# Mutating a nanobody against the endoribonuclease YbeY

The starting design is a 120-residue nanobody (VHH) modelled against the endoribonuclease YbeY from Gammaproteobacteria. It sits with CDR2 against the target, supported by framework residues and part of CDR3.

Target sequence: MLLGTRWSKKLLRLMIISNKKLQVEFFKQPNYITKTSNKLEKIIKDFSSFFSINEINLEISFCSAQEIKRINKQFRGQDKPTNVLSFPDENLTNISIICNGEILICNDILLAEAKDQNKEIFNHFVHLLVHSMLHIVGYGHEQENDAILMENNEVKFLSKIGISDPYK

Starting nanobody: QVQLQESGGGLVQPGGSLRLSCAASGFTSNTLAMSWVRQAPGEGREWVSSINVDLGLTFYAKSVKGRFTIARDNVKNTLYLLMDSLKSDDTAVYYCAKVSKEDDEWTVSWGQGTQVTVSS

Here is the predicted structure of the unmutated complex.
């Protein structure tokens, strides 16, 4: 809700992944995302099953480094660009594990990171998406062991969908 | 028939601690997650914490993160909620819930609830 009304109304390009328990809307997405909509739908379904996430309702918007920097300052107090910002929907009462929220991504930073790390951009995006969804559902990682467990399960999931370990 | 029974609630002072237990009768292999949900008087239900059964991953609401710990004893079929640094806002009936998958549909089973009262 923090970004929804103003941000959503500026968008000229929309891609929707929708089925029984999924409603994922992409705004201003780059071509590599648009071209992979069927593959992304399968990945998001597999994510839901693997992590036991009952419902996924997401708005995923792409923006410039300048735009994400402004929003990072406004909502996090940090006057610097970042690759992703995740905003859980705090107005919903969750009875089960539900992934509801908004994700804001700077594609230019993702491209730079993928190049620096010798990763395919789609694989880097999928890792970022998986990580963001786990944060939106409220994954606890206050302890070092919890963070290690989360990373291990991310690697297991990515391996199942053909994406190599992003932490190596 | 799966039954969930909560216990361990009570009256505690602010800053205090409690451990809630939820005993589950009857195993099912289709259990996806177990959760704690609370309801204060005159309010709707508020999700507190969940644990993924297969992966052991834990998830917490912002309001309790860092203060509450969810854990499961697979041998005893018991779900726990360890509550530290309790505040008056934590006063509620706490329900245990089990999320299962049957024929591609997700279902939720509820316990009866246990009262937690945080009062000075």

Numbering is sequential along each chain and does not follow an antibody scheme. In CDR2, L55, L57 and F59 cover a largely hydrophobic target patch that includes F50, F51, I97, Y139 and L149, while binder N52 hydrogen bonds to target F51 and S52. In CDR3, W106 lies against target S52, I53 and N54. Binder V108 and W110 meet target I95, and binder K62 forms a salt bridge with target E90.

All structures and outcomes here come from computational prediction, with no assay behind them.

## Trial 1: L57I

L57I ranks about the same as the starting design. Isoleucine still touches target F51, Y139 and N153 but loses L149, and the salt bridge from binder K62 also drops out. The site appears to tolerate this change of hydrophobic shape, but the mutation is not kept.

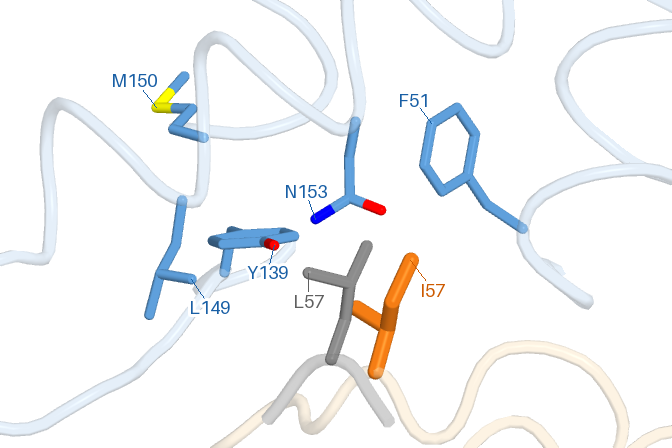
L57I beside target F51, Y139, L149, M150 and N153, with the old side chain gray, the new one orange and target residues blue. In every panel, a dashed line is a polar contact in that particular model; the text follows the consensus of the predictions, so the two can differ.

## Trial 2: N52Q/L57A/W106P

With N52Q/L57A/W106P, the modelled interface deteriorates. The mutations lengthen a hydrogen-bonding side chain and shrink two hydrophobic ones, which used to cover the regions around target Y139 and I53. The complex cannot be placed reliably, so the new contacts are unknown and no single mutation can take the blame.

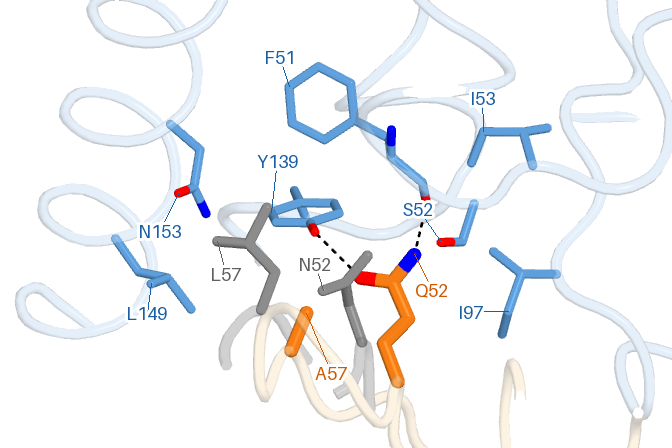
L57A and N52Q near target F51, S52, Y139 and L149.

## Trial 3: L55I

L55I is predicted to impair binding. Leucine rests against target F50, F51 and N153, whereas the isoleucine variant has no dependable binding geometry. The two are isomers, so branching next to the backbone may fit poorly here.

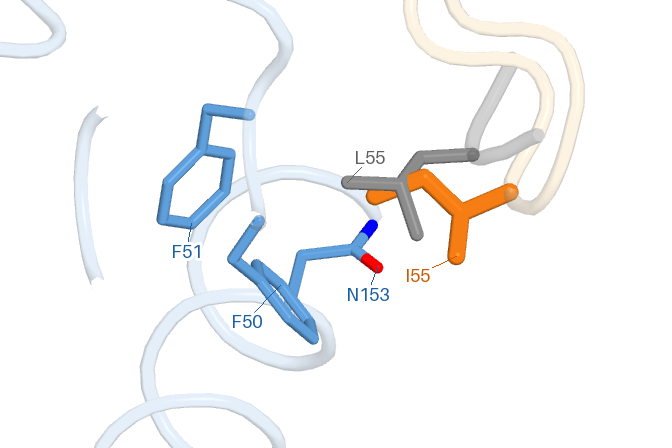
L55I with target F50, F51 and N153.

## Trial 4: L32G/N52H/V108A

Computed binding holds level with L32G/N52H/V108A. Binder H52 keeps a hydrogen bond to target S52 and swaps the backbone bond to target F51 for one to F50. Binder G32 bonds to target S52 through its backbone, while A108 all but loses target I95. Gains and losses may cancel, and the parent sequence stays as it is.

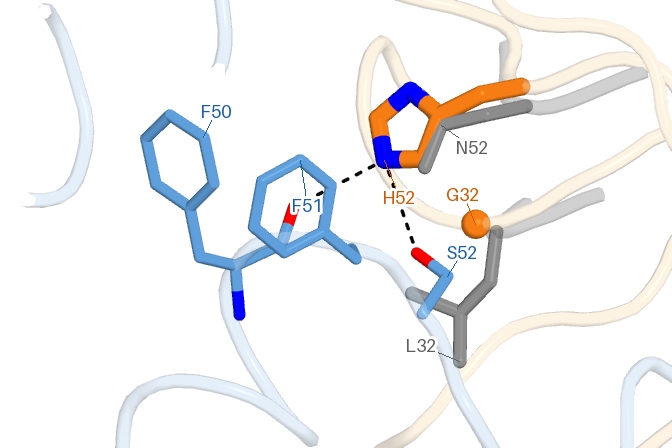
N52H and L32G next to target F50, F51 and S52.

## Trial 5: T58K/S100D/T107V

T58K/S100D/T107V leaves the ranking essentially unchanged. Binder K58 retains the backbone hydrogen bond to target G140 and adds a salt bridge to target D146. Binder positions 100 and 107 make no consistent target contact before or after.

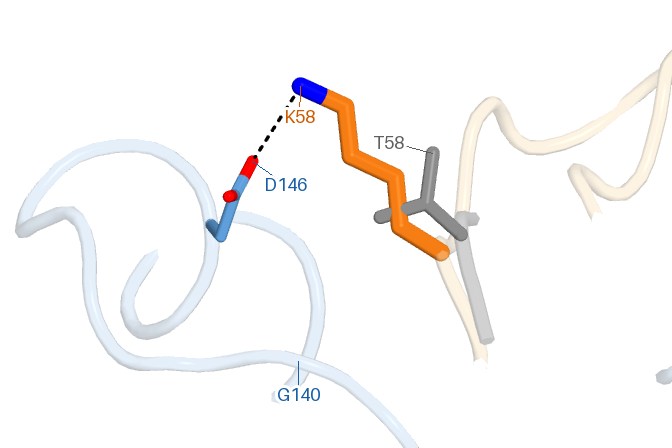
T58K with target G140 and D146.

## Trial 6: T58K

T58K alone also ranks level with the parent sequence. The salt bridge to target D146 appears again, while binder L57 trades target Y139 and N153 for M150. Surface ion pairs often yield little because both charges must shed water, which may apply here.

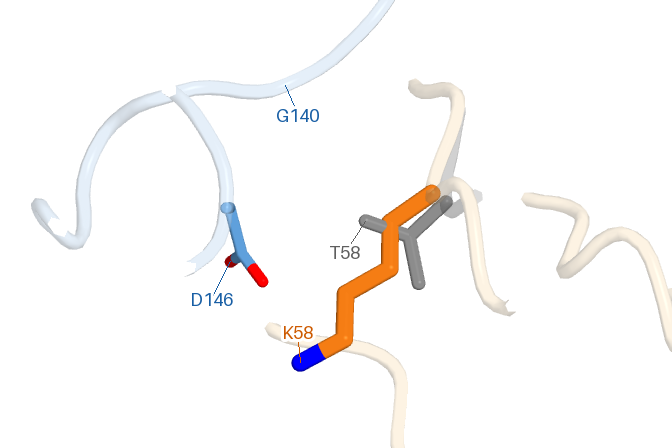
The single mutation T58K beside target G140 and D146.

## Trial 7: A33Y/L57M/T58K

The modelled interface improves with A33Y/L57M/T58K, which becomes the parent sequence. Where binder A33 only grazed target I97, tyrosine lies against S96 and I97 and hydrogen bonds to the I97 backbone. The flexible binder M57 keeps leucine's contacts and also reaches target L134. Binder K58 shows only its backbone bond.

Since T58K alone changed little, better filling at positions 33 and 57 is a plausible explanation, though neither mutation is isolated.

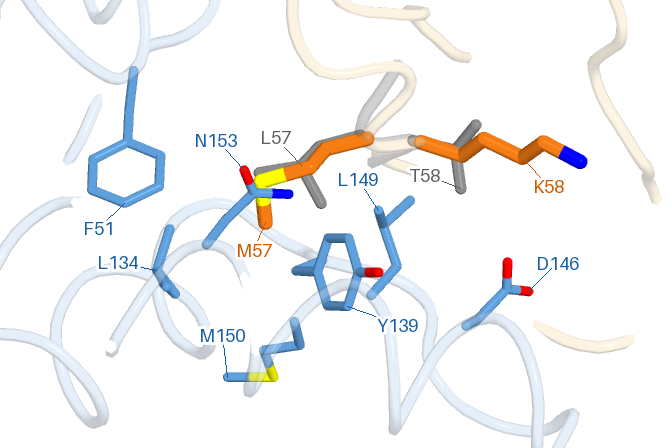
L57M and T58K among target F51, L134, Y139, D146 and L149.

## Trial 8: F59I

Computed binding goes up with F59I, and the mutation is carried forward. Isoleucine keeps target I97, G138 and Y139 but lets go of V137, and binder K58 and Y60 lose their backbone hydrogen bonds to the target. In exchange, binder S35, W47 and M57 pick up target I95, N94 and M150, respectively. The smaller side chain may let the surrounding surface settle more snugly.

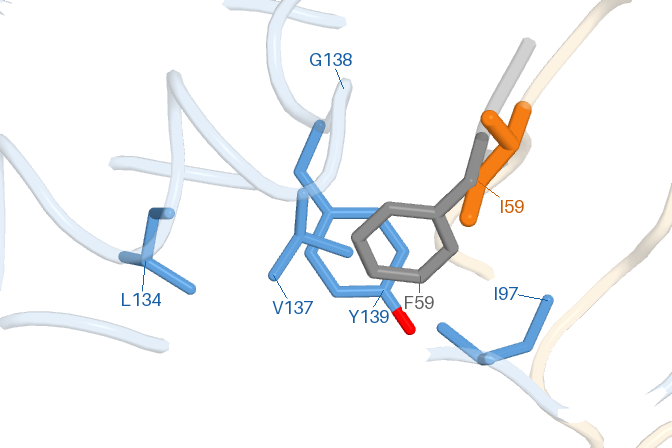
F59I with target I97, L134, V137, G138 and Y139.

## Trial 9: Y33G/L55G/W106D

Predicted binding is far weaker with Y33G/L55G/W106D, and no trustworthy arrangement of the complex emerges. In the parent sequence, these side chains cover target I97, the F50/F51 pair and the stretch from S52 to N54. Replacing them with glycines and a small acid probably removes too much packing, but their shares cannot be separated.

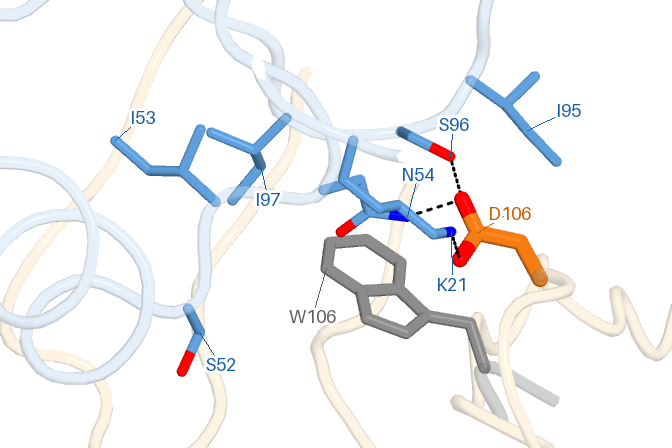
W106D near target S52, I53, N54 and I97.

## Trial 10: N52V/V99K/W106N

N52V/V99K/W106N ranks worse. Binder V52 touches target Y139, but its side chain cannot make asparagine's hydrogen bond to the target F51 backbone. Binder K99 loses valine's contact with target I95, and N106 loses tryptophan's contacts with target S52, I53 and N54. Any of these losses could contribute.

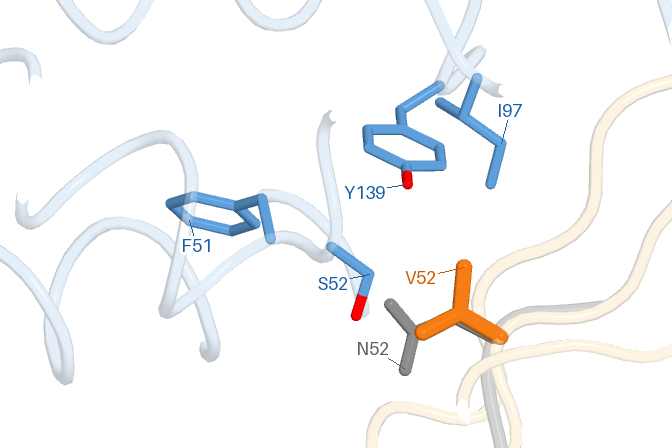
N52V beside target F51, S52, I97 and Y139.

## Trial 11: L55Y

Computed binding goes down with L55Y. Tyrosine still touches target F50 and N153 and gains a hydrogen bond to the F50 backbone. However, the contact with target F51 and the hydrogen bond to N153 disappear, and binder M57 loses target M150. The large ring may fit this spot less well than leucine.

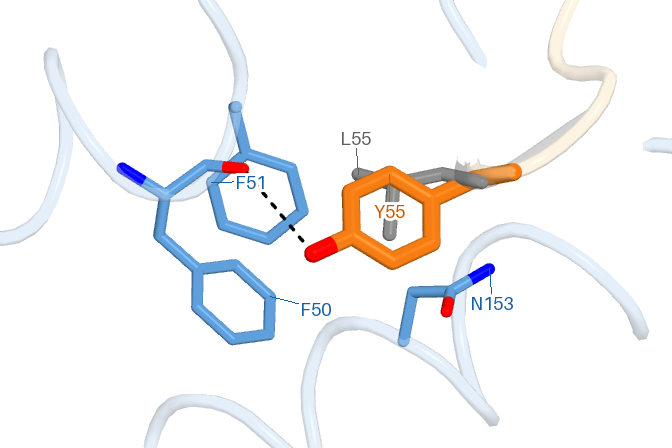
L55Y next to target F50, F51 and N153.

## Trial 12: W106P

W106P makes no appreciable difference to predicted binding and is not kept. Tryptophan's packing against target S52, I53 and N54 gives way to glancing contact with target K21 and N54. The indole apparently contributes less than its size suggests, at least in this parent sequence.

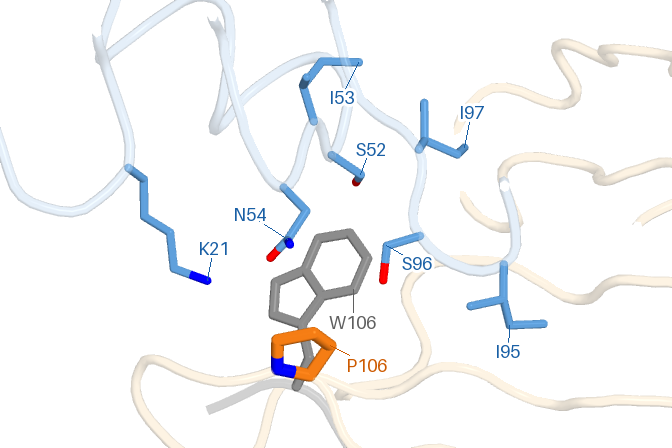
W106P with target K21, S52, I53 and N54.

## Trial 13: L55H

L55H ranks on a par with the parent sequence, so leucine stays. Like tyrosine, histidine loses target F51 and bonds to the F50 backbone, but it also hydrogen bonds to target N153. That bond and the smaller ring may explain why it is tolerated, even though binder N52 loses its bond to target F51.

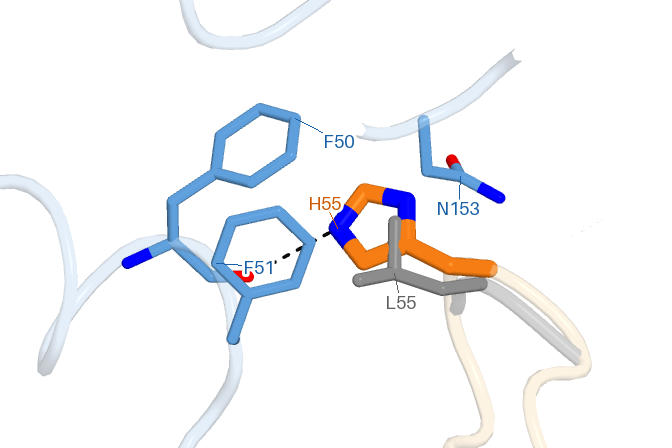
L55H beside target F50, F51 and N153.

## Trial 14: G56I

G56I is predicted to improve binding and joins the parent sequence. Like glycine, isoleucine only brushes target L149, so direct contact does not explain the gain. Elsewhere, binder K62 and K65 gain salt bridges to target E90 and E142, respectively, and binder W106 reaches target I97. Replacing a flexible glycine may subtly change how CDR2 seats the nanobody.

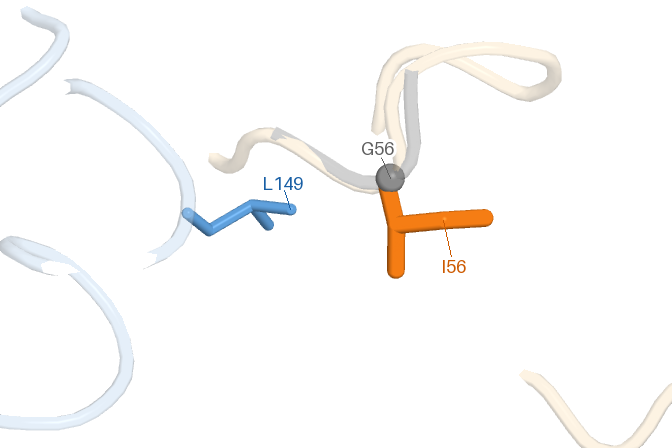
G56I near target L149.

## Trial 15: T107V

With T107V, the modelled interface deteriorates sharply. Neither residue has a lasting target contact, yet binder L32 loses target S52, and binder Y33 trades hydrogen bonds to the target F51 and S52 backbones for one to I97. The threonine hydroxyl may help organize the binder's loops, although the contacts do not establish this. The same mutation was tolerated within trial 5, so its effect seems to depend on the surrounding sequence.

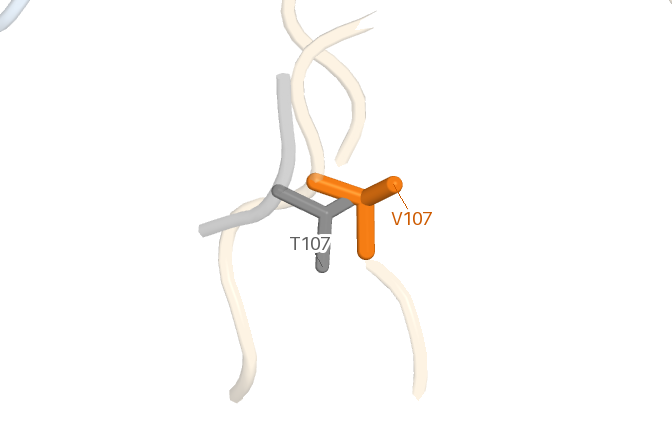
T107V, with no target residue close enough to be drawn.

## The final design

The best design is the one from trial 14, carrying A33Y/G56I/L57M/T58K/F59I. It ranks far better than the start, and its interface is predicted with confidence.

Final nanobody: QVQLQESGGGLVQPGGSLRLSCAASGFTSNTLYMSWVRQAPGEGREWVSSINVDLIMKIYAKSVKGRFTIARDNVKNTLYLLMDSLKSDDTAVYYCAKVSKEDDEWTVSWGQGTQVTVSS

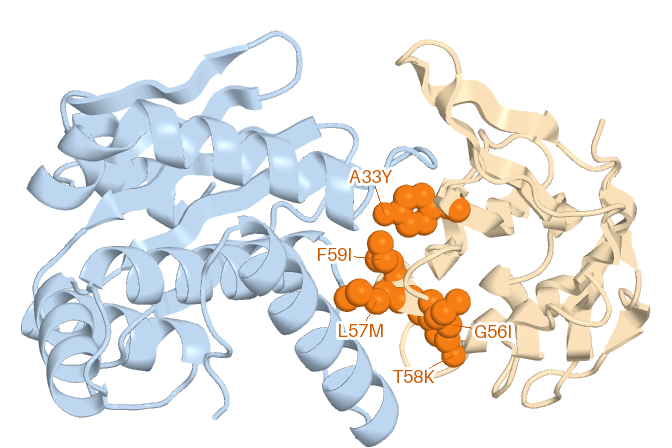
The final complex, with the target pale blue, the binder pale orange and side chains that differ from the start as orange spheres.

## What this target wants from a binder

The predictions favor a hydrophobic CDR2 face with well-matched shapes: leucine at 55 against target F50 and F51, methionine at 57 between target F51, Y139 and M150, and isoleucine over phenylalanine at 59, beside target I97. They also prefer isoleucine to glycine at 56, probably for indirect reasons.

In the best model, binder Y33 and N52 hydrogen bond to target Y139 and the backbone around F51, though Y33 and M57 were only introduced together. Binder S35, W47, V99, V108 and W110 surround target I95, and binder K62 and K65 pair with target glutamates.

The predictions argue against isoleucine or tyrosine at binder position 55, against removing several packing side chains at once, and against valine in place of T107 in the final sequence. A salt bridge to target D146 brings no computed gain by itself, and binder W106 can give way to proline with little predicted cost in the sequence where that mutation was tried alone.